The target is a Post-SET domain-containing protein from Flavobacteriales, possibly just one domain of it, and the binder is a 79-residue minibinder. All structures and outcomes here are computed, and none comes from a binding measurement.

Target sequence: MDKPLDTFYLELVVTACQMREDNIWMQGDLEIRFNTEKPYADSDIINTEEFYNSIYSDGEFEIFSCCCGVPECSGWIKGIKVSHIDNKYIKWINLNTGKTWLFEKKRLEEGLKEIEEEVENYKKFFKEKGIDYVGYGY

Starting binder: RRRRLLSPDIEEVADDDAEFEAFLARLARTFPGLSRRLLELVRDALKMRKGKPRRIQVAAEENDFEILISFRFDEEDEQ

Structure prediction before any mutation:
């Protein structure tokens, strides 16, 4: 491996929302960042099934898409080529642009585990208060 | 019920409870329609996160109130 490692982050973005006095809910969304930057537009969404599948196998995955649900609408004509190296590293290639990232699988696994625990804690806590939690993890 | 995130009107990073409470007091003054129940919910939610700085973004529209809370999953070991 000649390429320096990129830093992979997963974030859970939690929003407390109110629509009028009596409509309050919590909303969670995933964000992915390499070297502090999102590799997709703010209007793009993460296909969590494709993302999860990419963790466990090599292939081409449609991880990002337009918010309308059609990848081609936001320029995602091709997917992300994912390769696993020595069970320690993951390589992503954006086949639309050629942009490449190499990162530790451990960072992804630990980040996802922490987020899933956080989601379960929020769901339990807000359920006790009669507040819906929607989005990632539901 | 799901909403797109709006551009923030107010953004704050709060390291301790005093800074956070001052921020919430400022929000209540800035947005008179902001529910006390929502502010209590936000307070409780942030107390469930421990040990990390919190980036808090708030956006509002005249007919709706949304408070965006962003909890960052920082990369703590980057050299």
């Amino acid at each position: 491996m000649d390429k320096p490692l990129d830093t992979f982050y997963l974030e859970l973005v939690v929003t407390a929302c109110q629509m009028r006095e009596d409509n309050i809910w919590m909303q969670g969304d995933l964000e992915i960042r390499f070297n502090t930057e999102k590799p997709y537009a703010d209007s793009d969404i993460i296909n969590t099934e494709e993302f999860y599948n990419s963790i466990y196998s090599d292939g081409e995955f449609e991880i990002f898409s337009c918010c309308c649900g059609v990848p081609e609408c936001s320029g995602w004509i091709k997917g992300i080529k994912v390769s696993h190296i020595d069970n320690k590293y993951i390589k992503w290639i954006n086949l639309n642009t050629g942009k490449t990232w190499l990162f530790e699988k451990k960072r992804l696994e630990e980040g996802l585990k922490e987020i899933e625990e956080e989601v379960e804690n929020y769901k339990k806590f807000f359920k006790e208060k009669g507040i819906d939690y929607v989005g990632y993890g539901y | 019920r799901r909403r797109r995130l709006l551009s923030p009107d107010i953004e704050e990073v709060a390291d301790d409870d005093a800074e956070f409470e001052a921020f919430l007091a400022r929000l209540a003054r800035t947005f008179p329609g902001l529910s006390r129940r929502l502010l209590e919910l936000v307070r409780d939610a942030l107390k469930m996160r421990k040990g990390k700085p919190r980036r808090i973004q708030v956006a509002a529209e005249e007919n709706d109130f949304e408070i965006l809370i962003s909890f960052r999953f920082d990369e703590e070991d980057e050299q």

The site on the target includes strand residues from Tyr9 to Met19, neighbouring strand residues such as Ile24 and Met26, and a helical face from Glu118 to Lys129. Each variant is made from, and compared with, the best design so far, called the reference.

## Variant 1: L41F

How does L41F, in the binder's second helix, affect complex formation?

Result: Complex formation is predicted to be disfavoured. Leu41 packs against target Met26, Phe126 and Ile131. Phenylalanine keeps only Ile131 of these and touches target Lys129 instead, suggesting that the ring is too bulky for the leucine's niche.

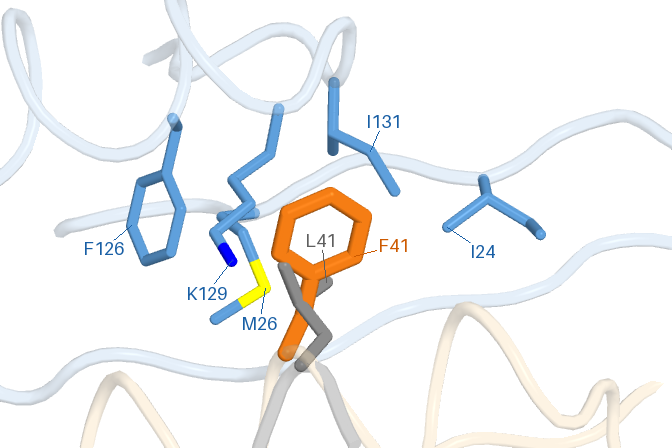
L41F near target Met26, Phe126, Lys129 and Ile131, with the old side chain gray, the new one orange and target residues blue. In every panel, a dashed line is a polar contact in that particular model; only those that persist from model to model count as bonds in the text.

## Variant 2: I67L+F71V+E75L

Does I67L+F71V+E75L, in the binder's third strand and the following loop, give better affinity?

Result: No, predicted affinity is poorer. The binder shifts, losing the backbone hydrogen bond from position 67 to target Ala16 and Glu75's contacts with target Tyr9 and Arg107. Val71 finds no lasting partner. The mutations' separate effects are unknown.

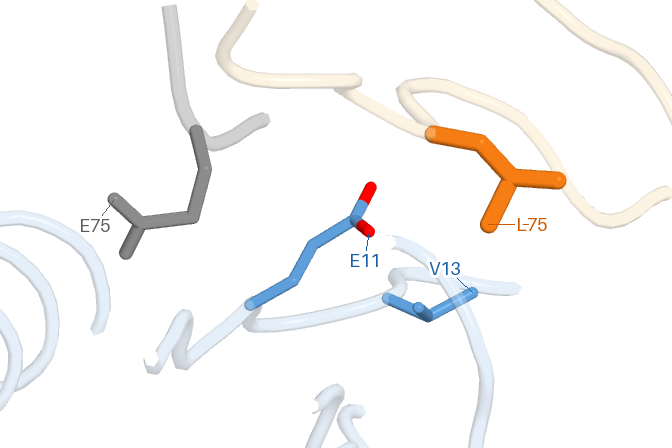
E75L with target Glu11 and Val13, the old binder superimposed on the new pose.

## Variant 3: L38F

Imagine the reference with only L38F, in the second helix. How would its affinity compare?

Result: Predicted affinity is comparable. Like leucine, phenylalanine lies against target Ala16, Cys17 and Gln18, and it also reaches target Ile24. The ring apparently fits without adding any benefit.

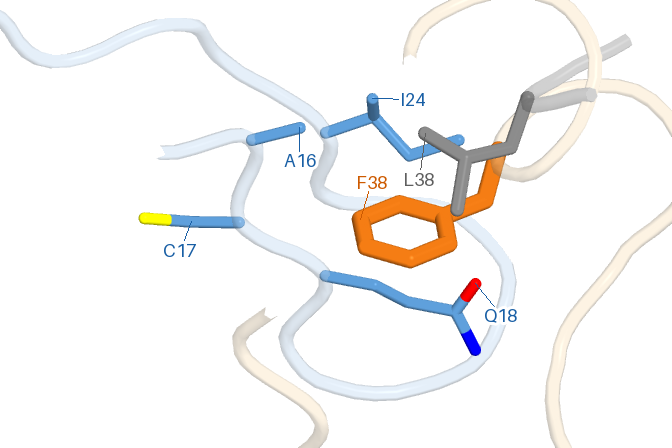
L38F with target Ala16, Cys17, Gln18 and Ile24.

## Variant 4: R37A

Does R37A, in the same helix, improve complementarity?

Result: No, modelled binding is about unchanged. Arg37 packs on target Ile24 and hydrogen-bonds to the backbone of target Lys129, whereas alanine only grazes Ile24. The arginine's contacts seem dispensable.

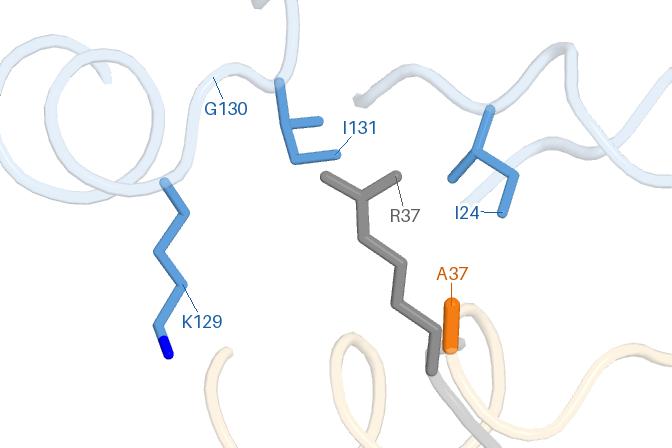
R37A with target Ile24, Lys129, Gly130 and Ile131.

## Variant 5: D77E

Does D77E, in the binder's tail, make a better, worse or equivalent binder?

Result: Equivalent, by prediction. The charge is conserved, and neither residue makes lasting contact with the target.

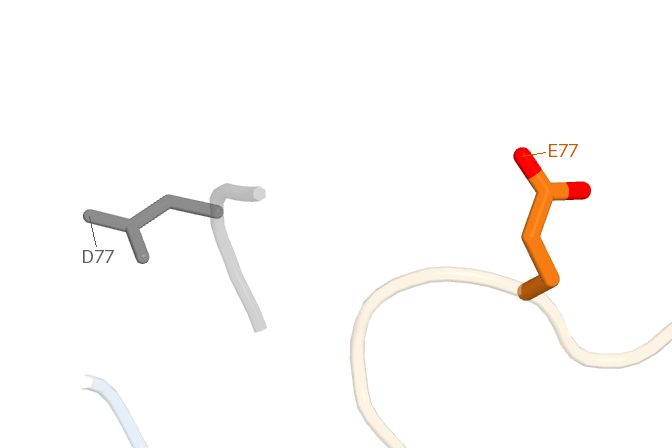
D77E, with the old binder superimposed on the new pose and no target residue near enough to draw.

## Variant 6: R2S+D44E+R49Q

Is binding lower or higher after R2S+D44E+R49Q?

Result: Predicted binding is lower. In the second helix, Glu44 loses Asp44's salt bridge to target Lys129. In the following loop, neutral Gln49 loses Arg49's bridge to target Glu118. Ser2 gives up only a glancing contact. The lost charge pairs are a plausible cause, though neither is isolated.

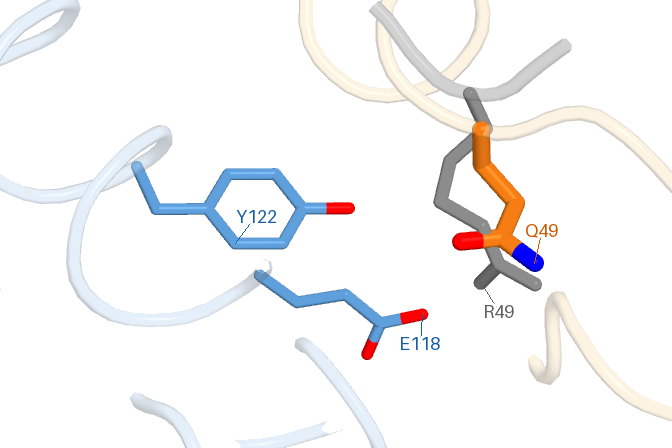
R49Q with target Glu118 and Tyr122.

## Variant 7: L38H

What effect does L38H have on complex formation?

Result: It is predicted to be disfavoured. Histidine keeps leucine's packing, reaches target Ile24 and hydrogen-bonds to target Gln18 and the Ala16 backbone. Since phenylalanine is tolerated, size is an unlikely problem. Taking a polar ring out of water may cost more than the new bonds repay.

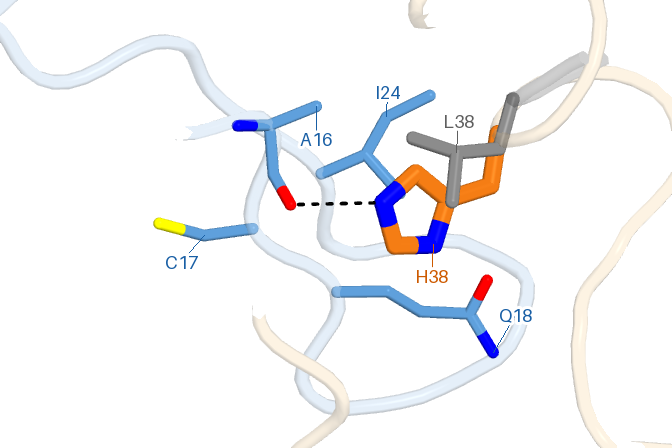
L38H with target Ala16, Cys17, Gln18 and Ile24.

## Variant 8: R49K

Does R49K, in the loop after the second helix, give better affinity than the reference?

Result: Yes, predicted affinity is better, and this variant becomes the reference. Arg49 pairs with target Glu118 and packs on target Tyr122. Lysine keeps the Glu118 salt bridge, adds one to target Glu11 and hydrogen-bonds to the backbone of target Leu12. Its compact charged tip probably fits between these groups better than arginine's broad one. The binder also repositions, bringing its Asn63, Ser70 and Phe71 against target Arg20, Val13 and Glu11, respectively.

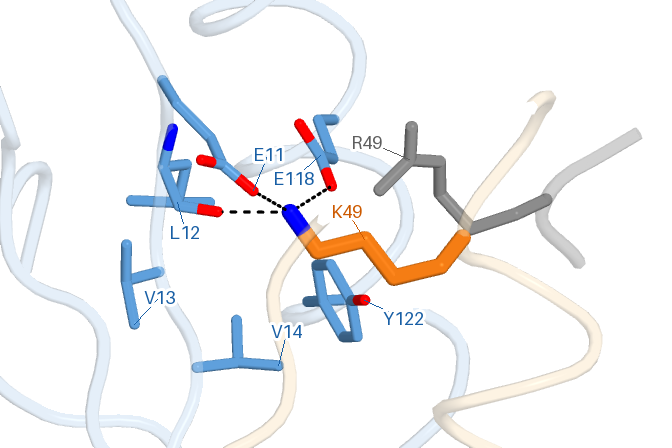
R49K with target Glu11, Leu12, Glu118 and Tyr122.

## Variant 9: R3Y+D74S+E78L

How would a version carrying R3Y+D74S+E78L, near the binder's two ends, compare in affinity?

Result: Predicted affinity is lower. Tyr3 loses arginine's faint contacts, Ser74 skims the target and Leu78 gains packing on target Tyr9. The pose changes, however, and binder Lys49 parts from target Glu11 and binder Asn63 from target Arg20. These losses may outweigh the gain.

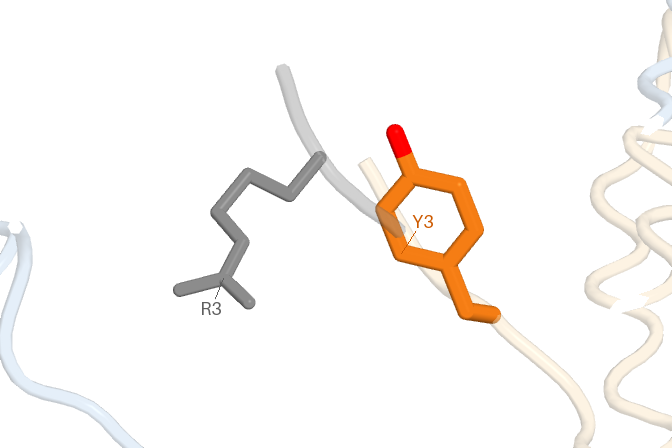
R3Y, with the old binder superimposed on the new pose and no target residue within drawing range.

## Variant 10: R37Q+D44L+N63I

Does R37Q+D44L+N63I improve complementarity at the interface?

Result: No, modelled binding worsens. Gln37 loses the hydrogen bond to target Lys129, and uncharged Leu44 cannot keep the salt bridge to it. Ile63, in the loop before the third strand, loses its backbone pairing with target Arg20 as the binder moves. The earlier tolerance of R37A points tentatively to the other two mutations.

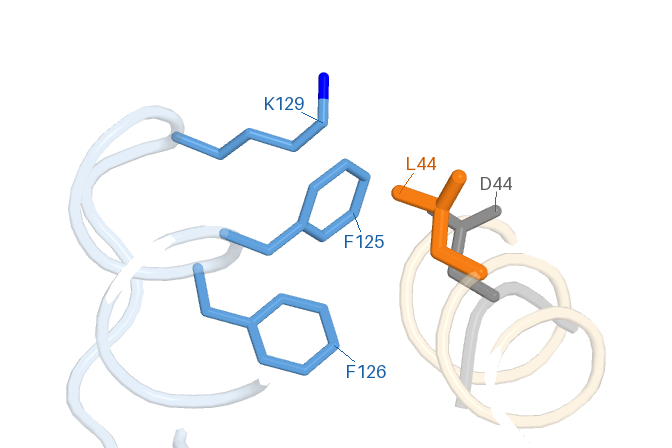
D44L with target Phe125, Phe126 and Lys129.

## Variant 11: L38H

With Lys49 now in the binder, does L38H make it better, worse or equivalent?

Result: It is predicted to be far worse. Histidine again hydrogen-bonds to target Ala16 and Gln18, but the binder shifts, losing the Lys49 bridge to target Glu11 and packing on target Val14 and Arg20. A local gain in hydrogen bonds can accompany a poorer overall fit.

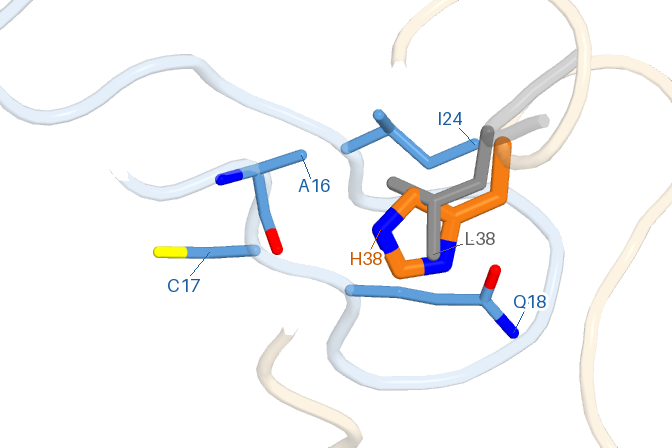
L38H in the Lys49 binder, with target Ala16, Cys17, Gln18 and Ile24.

## Variant 12: E78L

Is binding lower or higher after the tail mutation E78L alone?

Result: Lower, by prediction. Glu78 has no stable partner, while leucine packs on target Thr7, Asn35 and Thr36. Binder Ile69 loses its packing on target Val14, but the contacts do not clearly explain the decline.

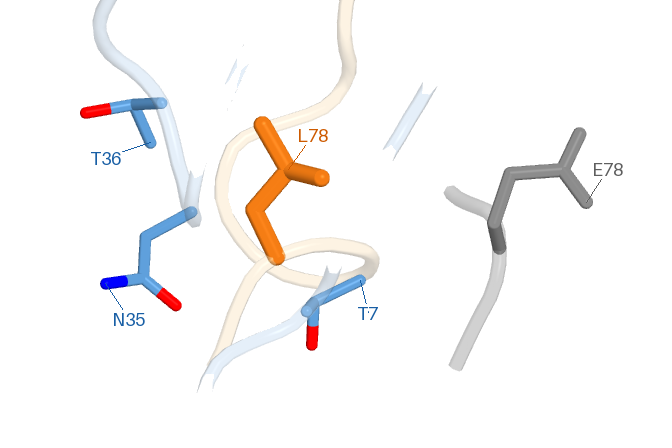
E78L with target Thr7, Asn35 and Thr36, the old binder superimposed on the new pose.

## Variant 13: L41A

How does L41A affect complex formation?

Result: It is predicted to leave complex formation about unaffected. Alanine keeps target Phe126 but no longer reaches target Ala16, Met26 or Ile131, while binder Leu38 gains target Ile24. Taken with L41F, this suggests that the niche tolerates spare room better than extra bulk.

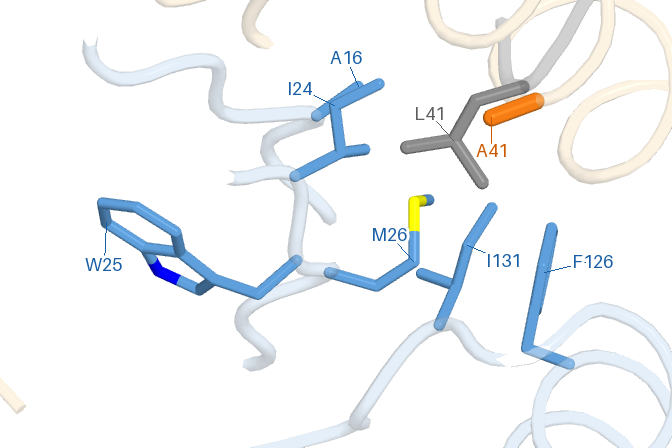
L41A with target Ala16, Met26, Phe126 and Ile131.

## Variant 14: F65A

Does F65A, in the third strand, give better affinity?

Result: No, predicted affinity is poorer. Phe65 packs on target Gln18 and pairs with its backbone. Ala65 pairs with target Arg20 instead, binder Asn63 loses that partner, and binder Lys49 loses target Glu11. Alanine can make the same backbone bonds, so the ring probably helps hold the strand in position.

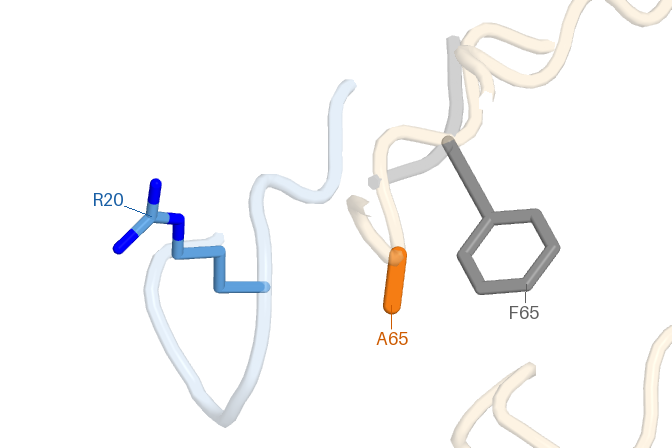
F65A with target Arg20, the old binder superimposed on the new pose.

## Variant 15: K49E+F65R+E78K

Imagine the reference with K49E+F65R+E78K. How would its affinity compare?

Result: Predicted affinity is much lower. Glu49 loses lysine's salt bridges and hydrogen bond, and puts a negative charge beside target Glu118. Arg65 switches from target Gln18 to Arg20, as alanine did, and Lys78 stays unengaged. Both charge repulsion and strand displacement are likely contributors.

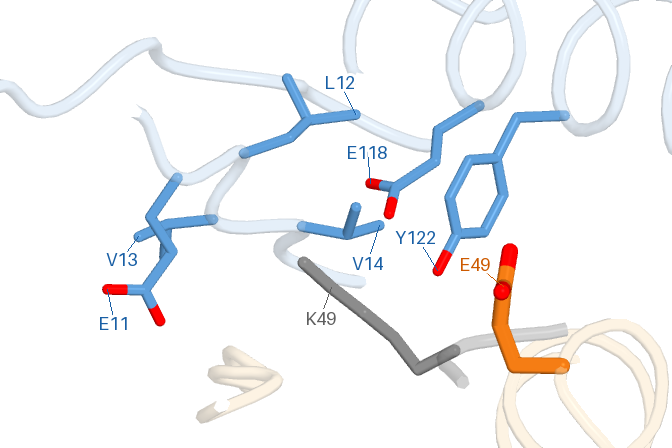
K49E with target Glu11, Leu12, Glu118 and Tyr122.

## Variant 16: D44E+K49L+I67L

Does D44E+K49L+I67L improve complementarity?

Result: No, modelled binding worsens greatly. Leu49 has no lasting target contact, and Glu44 touches target Lys129 without forming a salt bridge. Leu67 keeps its backbone bond to target Ala16 despite a changed pose. The missing charge pairs are the likeliest explanation, though the mutations cannot be separated.

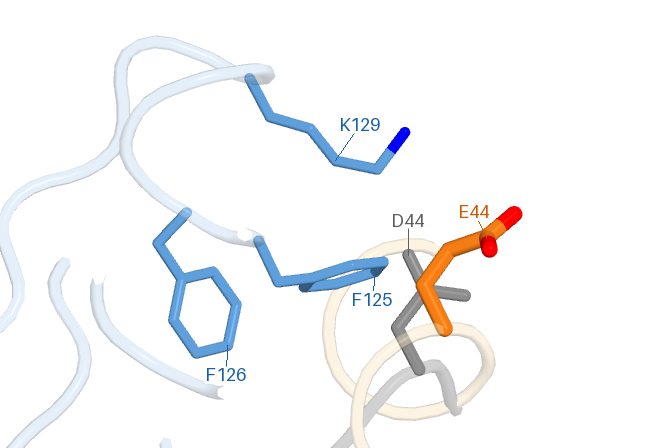
D44E with target Phe125, Phe126 and Lys129.

## Variant 17: L38M

Does L38M make a better, worse or equivalent binder?

Result: A worse binder is predicted. Methionine covers leucine's patch plus target Ile24, but binder Ile69 and Phe71 lose packing on target Val14 and Glu11. Since phenylalanine was tolerated earlier, being nonpolar seems insufficient here, and methionine's flexibility may count against it.

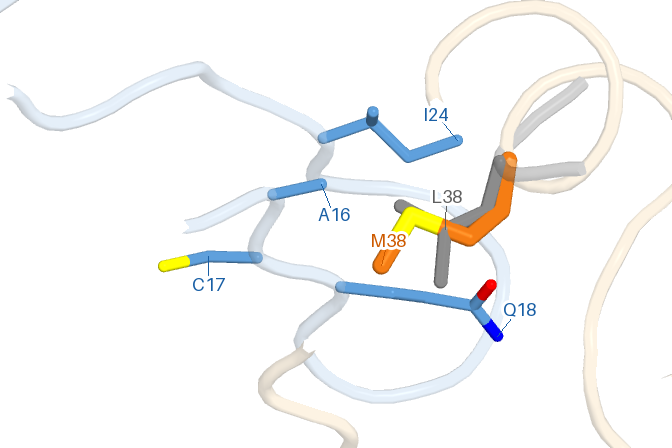
L38M with target Ala16, Cys17, Gln18 and Ile24.

## Variant 18: E66R

Is binding lower or higher after E66R, in the third strand?

Result: Predicted binding is lower. Glutamate only brushes target Thr15, Ala16 and Cys17, whereas arginine packs on Thr15 and Cys17. Meanwhile binder Leu41 loses target Ala16, and binder Asp44 and Met48 lose target Phe126. The strand's gain may come at the helix's expense.

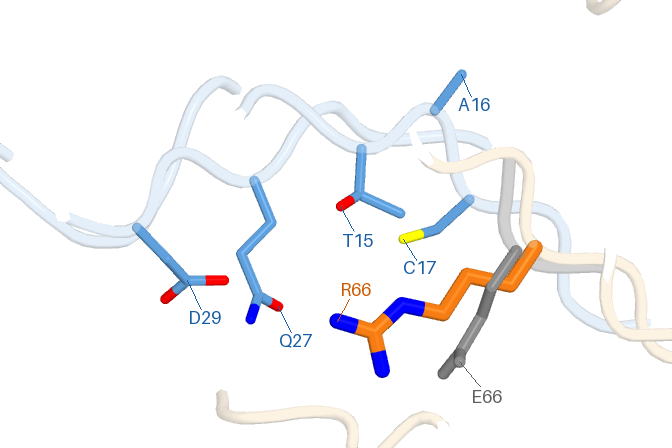
E66R with target Thr15, Ala16, Cys17, Gln27 and Asp29.

## Variant 19: D9E+F71L+E75A

What effect does D9E+F71L+E75A have on complex formation?

Result: It is predicted to be favoured, and this variant becomes the reference. In the third strand, Leu71 keeps phenylalanine's packing and backbone hydrogen bond with target Glu11. Position 9, in the first strand, stays off the target, and Ala75 gives up a faint contact with target Thr36. Some packing is lost elsewhere, so the contacts do not explain the improvement, and no single mutation can be credited.

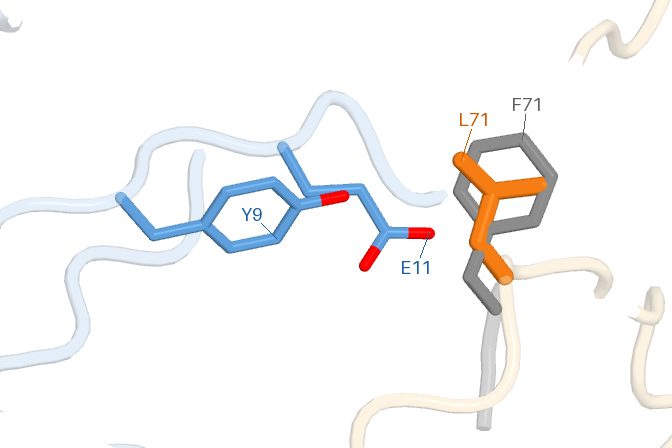
F71L with target Tyr9 and Glu11.

## What the target wants

The best design carries D9E+R49K+F71L+E75A and is predicted to bind far better than the starting binder.

Final binder: RRRRLLSPEIEEVADDDAEFEAFLARLARTFPGLSRRLLELVRDALKMKKGKPRRIQVAAEENDFEILISLRFDAEDEQ

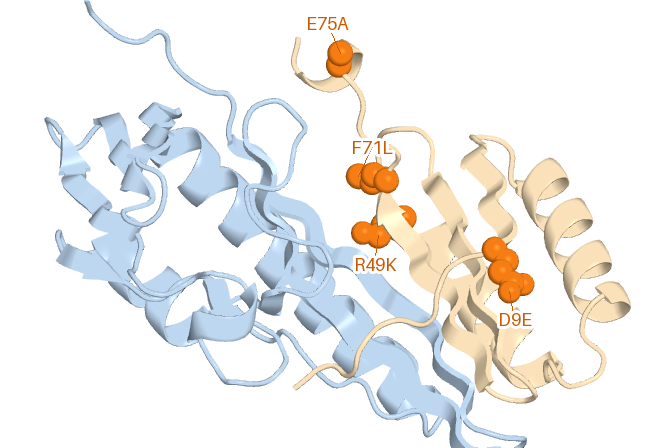
The final complex, with the target pale blue, the binder pale orange and side chains that differ from the start as orange spheres.

The predictions favour a binder strand paired along the target's strand, with backbone bonds from binder positions 63, 65, 67, 69 and 71 to target Arg20, Gln18, Ala16, Val14 and Glu11. Phenylalanine at 65 appears to maintain that alignment, and leucine is compatible with it at 71.

The clearest side-chain preference is for lysine at binder position 49, linking target Glu11, Leu12 and Glu118. Aspartate at 44, paired with target Lys129, also looks worth keeping, although it is only ever changed alongside other residues. Elsewhere on the binder's helix, the predictions favour leucine at 38, with phenylalanine tolerated, and a modest nonpolar side chain at 41. Met48 packs against target Tyr122 and Phe125 but is never varied.

They disfavour a neutral or acidic residue at binder position 49, histidine or methionine at 38, phenylalanine at 41, arginine at 66 and leucine at 78. New local contacts often come with losses elsewhere, so each is best judged by what happens to the whole interface.